An arginine stands out on one strand of the target, a bacterial cupin domain-containing protein. Its positive charge lies between an acidic loop and a helix rich in aspartate and glutamate, and a 77-residue minibinder is modelled across all of them. Every structure and every effect on binding described here is computed, and none has been measured.

Target sequence: MSNLQFHIEPGAWQMIKNDSFSYLMGYDFQMLGWDRQAQTIDFALRFDDKGGHCQRHRHLASTTVLVMEGEQHLTEIHSSGKTTSKKRIKGEYARSDGADQNPHMERGGPDGGVVFYSCYAPDGRLFELIDDDGTIIREVTFEDMIEAWEHYQEEVRA

Starting binder: MRSRASNRFYRRFVEDARKLAALKGKATPELLEALDEAERLLDEDAPNEVIREIVRKIEKAYGRPGLFSAIFFRYLR

Co-folded model of the target and the binder:
């Protein structure tokens, strides 16, 4: 059995913001669906035009990315401390096969961005969240994201 | 009564906060006491507003606003 949403609902965005990082961290999140049997999960991020980033992370799962609106600006952080930059425009597709070598962080372009993600995680692991000094804060699992979204839905209804 | 999802969400926060505090050398008596209290409150099925209050206390004791969202992929407010 799968739990799917076939479109992005304008009113369903969960705002995620945190001012404890060395960079501006902020974006909106929306769960689109998951399938526990297939070990897949789909979600969307929305970035504003103020330069808010998602949290620094490294993908563990096979991850497909599609830029739906605006732009996705990506900064990859290498072990040397060197950074590299990449820009993906509307309609651009990208894929990580999982177990990324380097962590990265993303933000929107000058007009923000909306980015679709589809993950295949046969071992249940999606990505590592990483602190400013390179410490792995947490390994986020398939079930962790579902639990967080369900918790959010319950808080909104209350 | 807290749902299974909400309960597991908060328990993962406490578990991860404890691990991070140890890893960063920030496991002060004040912080450890707050973490222990959070576990007791969760065990007692305390209301969500009480749990949110102890979470804020943990964040203050750790010295890093937004620790909760830094550990979990979730909203603030």
């Amino acid at each position: 059995m799968s739990n799917l949403q076939f479109h992005i609902e304008p009113g369903a965005w969960q705002m995620i913001k945190n001012d404890s990082f060395s960079y501006l961290m902020g974006y909106d999140f929306q769960m689109l669906g998951w399938d526990r049997q297939a070990q897949t999960i789909d979600f969307a991020l929305r970035f504003d035009d103020k330069g808010g980033h998602c949290q620094r992370h490294r993908h563990l799962a096979s991850t497909t990315v599609l830029v739906m609106e605006g732009e996705q600006h990506l900064t990859e952080i290498h072990s040397s401390g060197k950074t590299t930059s990449k820009k993906r425009i509307k309609g651009e597709y990208a894929r990580s096969d999982g177990a990324d070598q380097n962590p990265h962080m993303e933000r929107g372009g000058p007009d923000g961005g909306v980015v679709f993600y589809s993950c295949y995680a046969p071992d249940g692991r999606l990505f590592e969240l990483i602190d400013d000094d390179g410490t792995i804060i947490r390994e986020v699992t398939f079930e962790d994201m579902i639990e967080a979204w369900e918790h959010y839905q319950e808080e909104v209804r209350a | 009564m807290r749902s299974r999802a909400s309960n597991r969400f908060y328990r993962r926060f406490v578990e991860d906060a404890r691990k991070l505090a140890a890893l960063k050398g920030k496991a002060t008596p004040e912080l450890l006491e707050a973490l222990d209290e959070a576990e007791r409150l969760l065990d007692e099925d305390a209301p969500n507003e009480v749990i949110r209050e102890i979470v804020r206390k943990i964040e203050k004791a750790y010295g890093r606003p937004g620790l909760f969202s830094a550990i979990f992929f979730r909203y603030l407010r």

That arginine is the target's Arg138. The binder's first helix runs past it, from the target helix carrying Glu147 and His151 to the target loop carrying Asp131 and Asp133. The binder's fourth helix and its flanking loops add contacts around the target's Asn18 and Ser20. Each variant is made from the reference, the best design so far, and compared with it. At first, the reference is the starting binder.

D16Y replaces an aspartate in the binder's first helix that lies against the target's Arg138 and forms a salt bridge with it. Computed binding stays about level. The tyrosine rests on the target's Ile137 and Arg138 and hydrogen-bonds to their backbone, which may make up for the lost charge pair. The mutation is not kept.

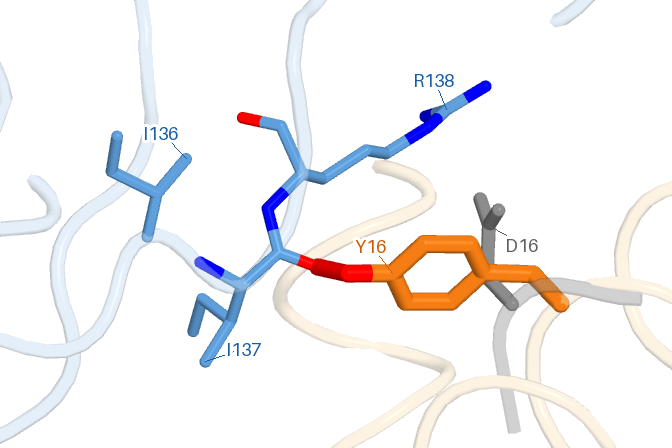
D16Y beside target Ile136, Ile137 and Arg138, with the old side chain gray, the new one orange and target residues blue. Each close-up shows one of several predicted models, with close polar atoms joined by dashes; only those that persist from model to model count as bonds in the text.

R64Y changes a binder loop arginine that leans on the target's Ser20 and pairs with its Asp131. The prediction shows little difference, and the reference stands. Tyrosine preserves the Ser20 contact without the salt bridge, suggesting that this charge pair is dispensable or that small rearrangements elsewhere offset its loss.

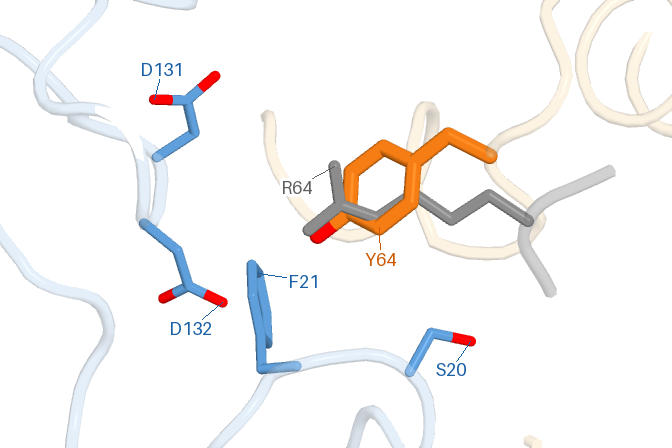
R64Y with target Ser20, Phe21, Asp131 and Asp132.

R8E reverses a charge early in the first helix, where the binder's Arg8 lies along the target's Glu147 in a salt bridge. Computed binding goes down sharply. The variant cannot be placed reliably on the target, so its contacts are unknown. A likely cause is that attraction has turned into repulsion between neighboring carboxylates.

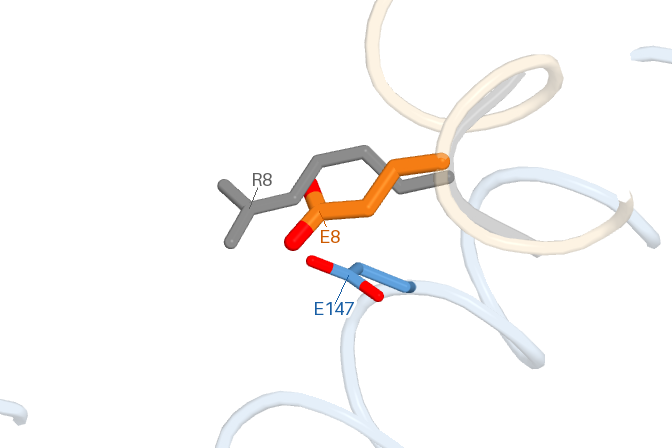
R8E near target Glu147, with the variant laid onto the reference pose.

One position along, F9S removes an aromatic ring that sits against Ala148 and His151 of the target helix. This variant comes out behind in the prediction. Serine still reaches His151 but no longer meets Ala148, and it is probably too small and polar to cover the surface that the ring buries.

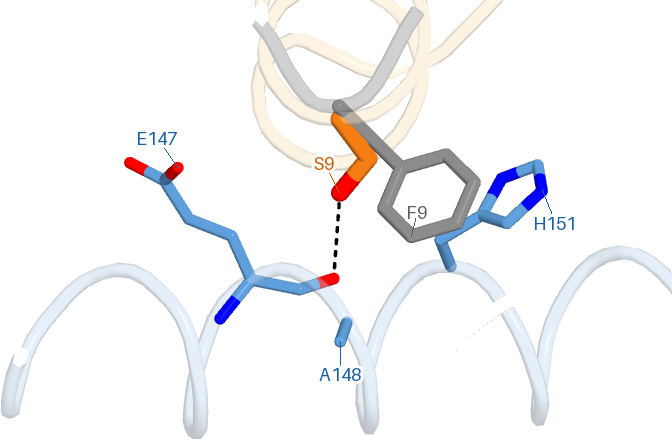
F9S facing target Glu147, Ala148 and His151.

K24L alters the far end of the first helix. There the binder's Lys24 forms salt bridges with the target's Asp131 and Asp133, and both touches and hydrogen-bonds to its Thr135. The result is a large drop in computed binding. No dependable bound arrangement emerges, plausibly because leucine offers this acidic loop neither a positive charge nor a side-chain hydrogen bond.

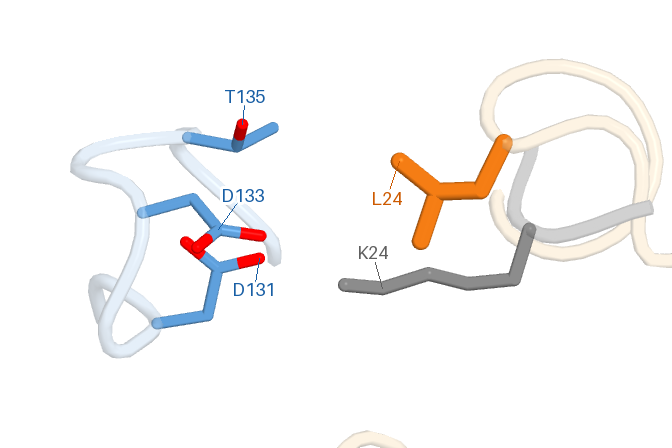
K24L with target Asp131, Asp133 and Thr135.

R64H returns to the binder loop arginine that contacts the target's Ser20 and Asp131. The variant comes out roughly even with the reference and is set aside. Histidine only grazes Ser20, and the salt bridge is gone. Together with R64Y, this suggests that the side chain at position 64 contributes little, however attractive its contacts look.

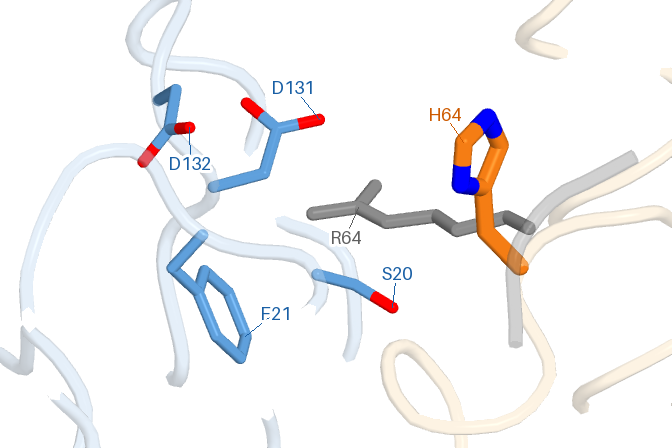
R64H near target Ser20, Phe21, Asp131 and Asp132.

Y10H puts a smaller ring in place of a first-helix tyrosine that rests on the target's His151. Computed binding hardly moves, so the tyrosine stays. The new histidine makes only marginal contact with His151, while the binder's Phe73 now meets the target's Gln14. Close packing at position 10 appears to matter less than at position 9.

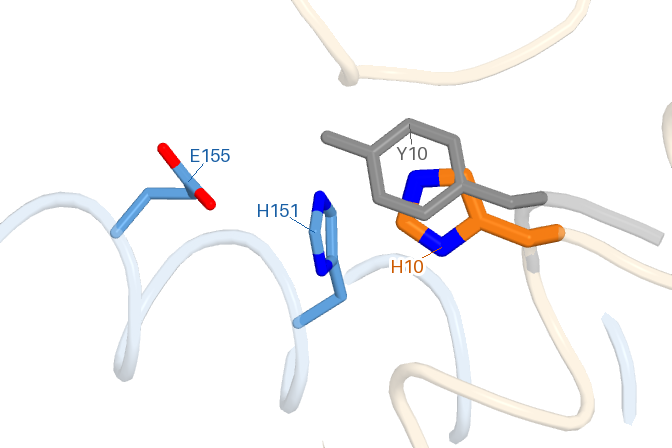
Y10H alongside target His151 and Glu155.

K24S tries a short polar side chain in place of the lysine that engages the target's Asp131, Asp133 and Thr135. Computed binding goes down. Serine makes no lasting contact with the target, although the backbone of the binder's Ile71 and Phe72 gains hydrogen bonds to the target's Tyr152. Since both serine and leucine fall short, the lysine's charge and reach are probably what suit this loop.

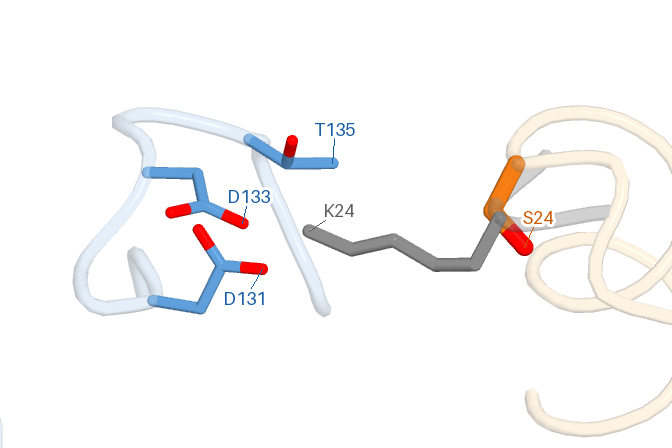
K24S opposite target Asp131, Asp133 and Thr135.

R74K exchanges one positive residue for another in the binder's C-terminal loop, where Arg74 just brushes the target's Ile16. The prediction is essentially a tie, and the reference is unchanged. Lysine settles against the target's Glu155, a new contact that brings no evident net benefit.

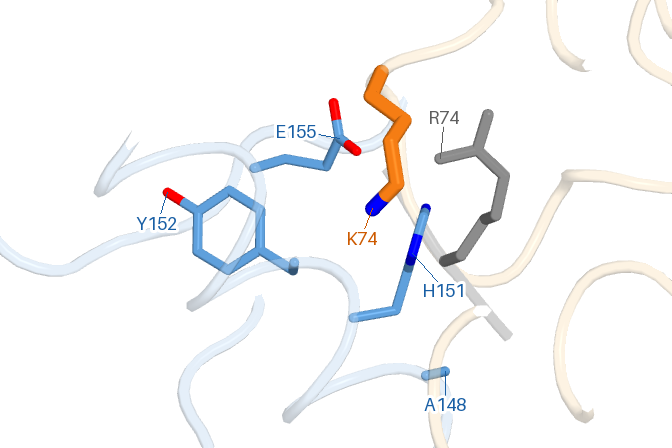
R74K with target Ala148, His151, Tyr152 and Glu155, the old binder laid onto the new pose.

F9D places a short acidic side chain where the binder's phenylalanine covers the target's Ala148 and His151. It comes out far behind in the prediction, with no trustworthy placement on the target. Aspartate probably adds to the cost of losing the ring, because it brings a charge against a nonpolar alanine and close to the target's Glu147.

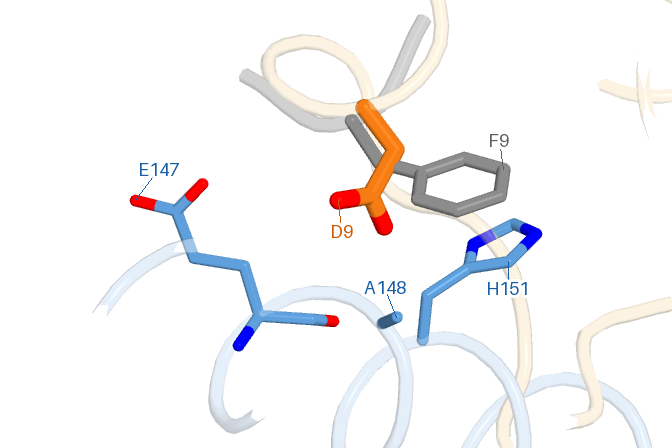
F9D laid onto the reference pose, with target Glu147, Ala148 and His151.

S6R enlarges a serine near the start of the first helix, which nestles against the target's His151 and hydrogen-bonds to both His151 and Glu154. Computed binding falls steeply. The arginine finds no stable partner, the binder shifts, and its Phe9 loses contact with the target helix. Arginine might seem a natural match for a nearby glutamate, but this position apparently lacks room for it.

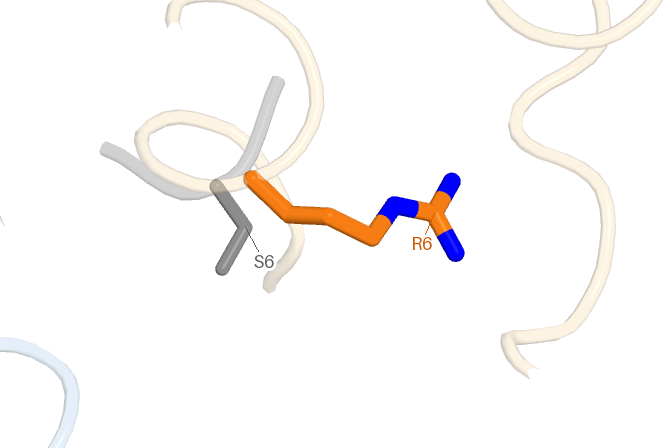
S6R, with the old binder laid onto the new pose and no target residue close enough to draw.

R12E reverses a first-helix charge in mixed surroundings: the binder's Arg12 pairs with the target's Asp144 but also sits near the like charge of its Arg138. The prediction puts this variant behind the reference. Glutamate forms a salt bridge with Arg138, yet now lies close to Asp144, and the pose moves. One repulsion has been traded for another, seemingly on worse terms.

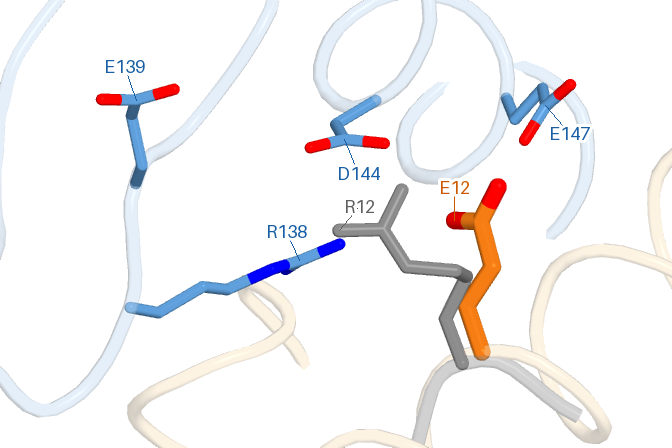
R12E among target Arg138, Glu139, Asp144 and Glu147.

F9E substitutes glutamate for the ring that lies on the target's Ala148 and His151. Computed binding goes down, even though glutamate keeps both contacts and adds a hydrogen bond to His151. Its extra length may explain why it fares less badly than aspartate. Taken together, the substitutions here suggest that a large nonpolar surface is worth more than a new polar contact.

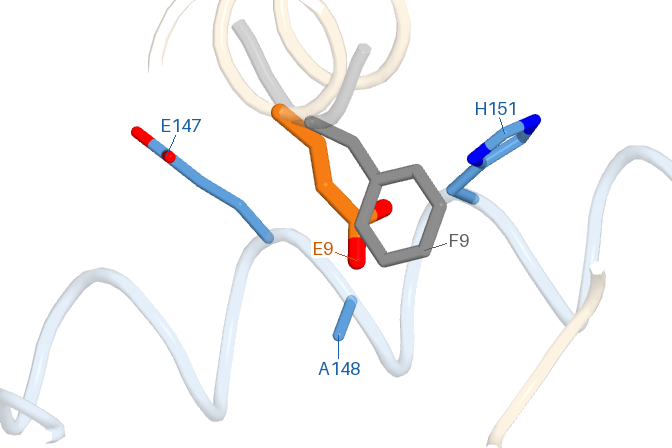
F9E against target Glu147, Ala148 and His151.

L23K changes a leucine late in the first helix that touches the target's Thr135. Computed binding goes up. The lysine donates a hydrogen bond to the backbone of the target's Ile136, something a leucine side chain cannot do. That bond is a likely source of the gain, perhaps helped by added positive charge near the acidic loop. This variant becomes the reference.

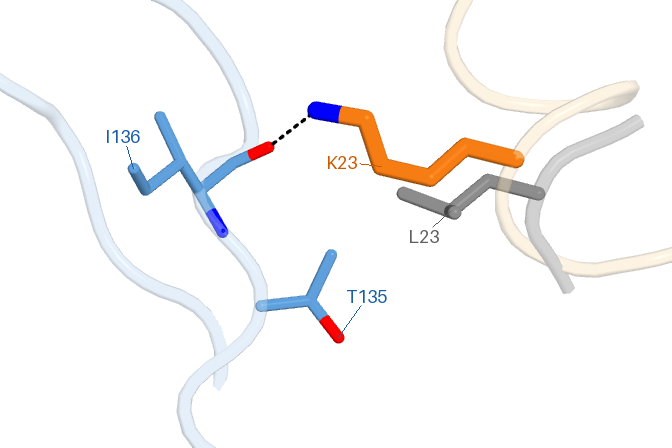
L23K next to target Thr135 and Ile136.

R74Q, made on top of L23K, neutralizes the C-terminal loop arginine, which has no persistent target contact in this reference. The variant comes out ahead in the prediction. Glutamine itself only skims the target's Ile16. Elsewhere, the backbone of the binder's Ala70 gains a hydrogen bond to the target's Gln55, while the binder's Leu76 leaves the target's Met15. These mixed changes do not clearly explain the gain. L23K/R74Q is carried forward.

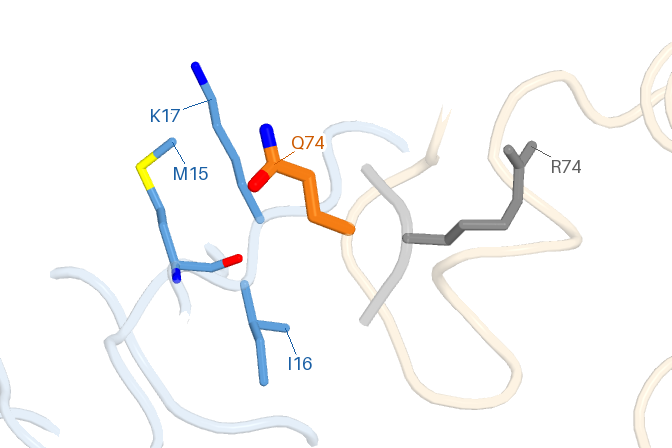
R74Q with target Met15, Ile16 and Lys17, the old binder laid onto the new pose.

F72M swaps a rigid ring for a flexible nonpolar chain in the fourth helix. In the current reference, the binder's Phe72 rests against the target's Ala148. Computed binding rises. Methionine makes only light contact with the target's Arg138, but the binder's Gln74 now hydrogen-bonds to the backbone of Ala148, and its Lys23 settles onto the target's Thr135. The benefit may be indirect, with removal of the ring letting other residues seat better. The reference is now L23K/F72M/R74Q.

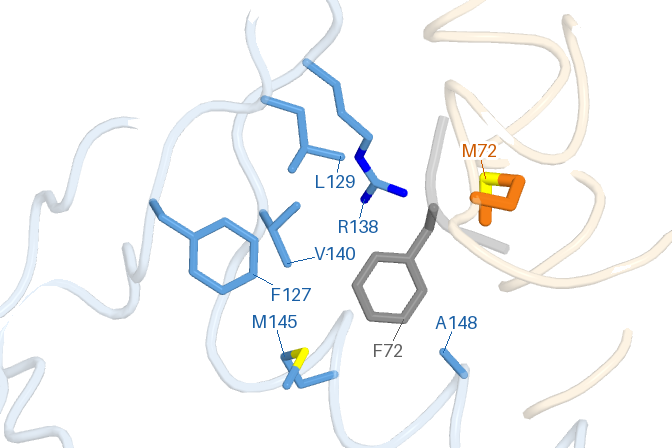
F72M amid target Phe127, Leu129, Arg138, Val140, Met145 and Ala148.

R12K keeps the positive charge where the binder's arginine pairs with the target's Asp144 and lies near its Arg138. Computed binding is about the same, and the mutation is not adopted. Lysine loses the salt bridge and lies against Arg138 despite their like charges. Set beside R12E, this suggests that the sign of the charge matters more here than the particular pairing.

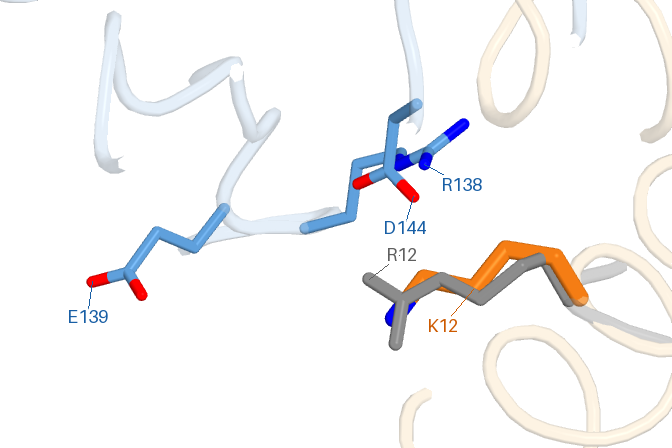
R12K with target Arg138, Glu139 and Asp144.

D16Y is now tried on the updated reference, where the binder's Asp16 still lies against the target's Arg138 in a salt bridge. This time it comes out far behind in the prediction. Tyrosine touches Arg138 without making the backbone hydrogen bonds seen earlier. The binder shifts, and its Lys23 and Ser69 lose, respectively, a contact with the target's Thr135 and a hydrogen bond to its Asn18. Apparently nothing now compensates for the missing charge pair: a mutation that is neutral in one background can be costly in another.

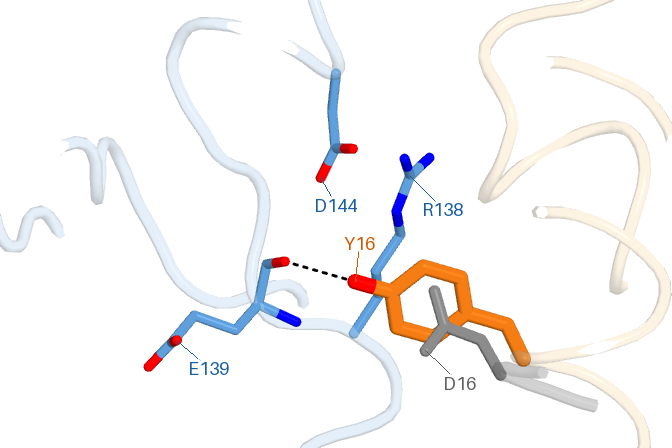
D16Y near target Arg138, Glu139 and Asp144.

L20P introduces proline within the first helix, replacing a leucine that lies against the target's Ile137. Computed binding goes down by a wide margin, and no reliable complex is predicted. Proline lacks the backbone hydrogen needed for helical hydrogen bonding, so it probably distorts the helix as well as removing a nonpolar contact. This variant cannot separate the two effects.

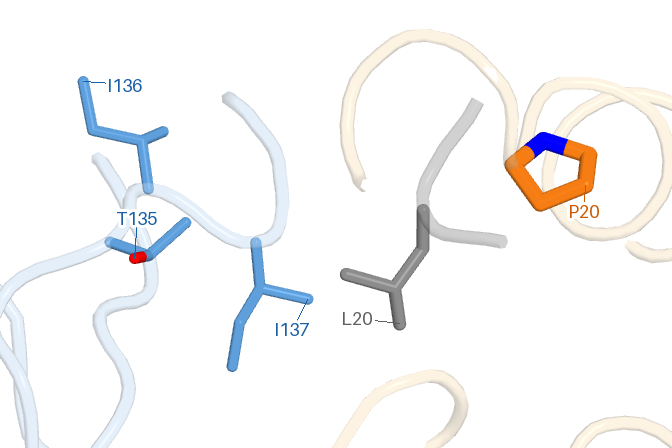
L20P beside target Thr135, Ile136 and Ile137.

The best design overall is L23K/F72M/R74Q. It comes out far ahead of the starting binder in the prediction, and its interface is modelled with confidence.

Final binder: MRSRASNRFYRRFVEDARKLAAKKGKATPELLEALDEAERLLDEDAPNEVIREIVRKIEKAYGRPGLFSAIMFQYLR

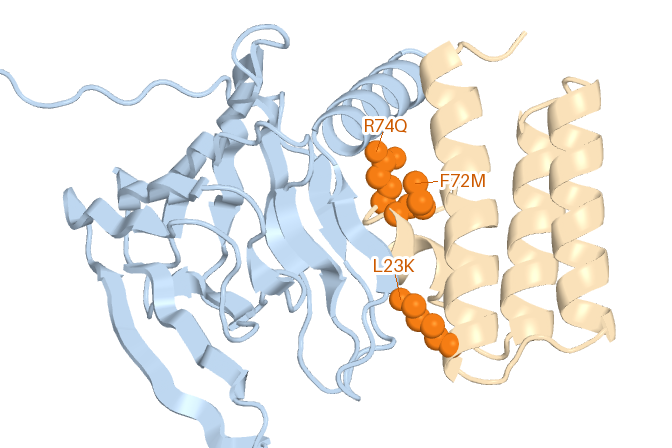
The whole final complex, with the target pale blue, the binder pale orange and the side chains changed by L23K/F72M/R74Q as orange spheres.

Against this target, the predictions favor an unbroken first helix whose chemistry follows the surface beneath it. Facing the target helix, the binder does best with a small hydrogen-bonding residue at position 6, a positive one at 8 for the target's Glu147, and an aromatic ring at 9 over the target's Ala148 and His151. In the middle, the favored pattern is arginine or lysine at 12, aspartate at 16 for the target's Arg138, and leucine at 20 against its Ile137. At the acidic loop, lysine suits both 23 and 24, the former reaching the target's backbone and the latter its Asp131 and Asp133.

Toward the binder's C-terminus, the predictions prefer methionine at 72 and neutral glutamine at 74, for less certain reasons, while positions 10 and 64 tolerate the replacements tried. They disfavor acidic residues at 8, 9 or 12, a small polar residue at 9, a bulky arginine at 6, an uncharged residue at 24, proline at 20, and, once L23K/F72M/R74Q is in place, tyrosine at 16.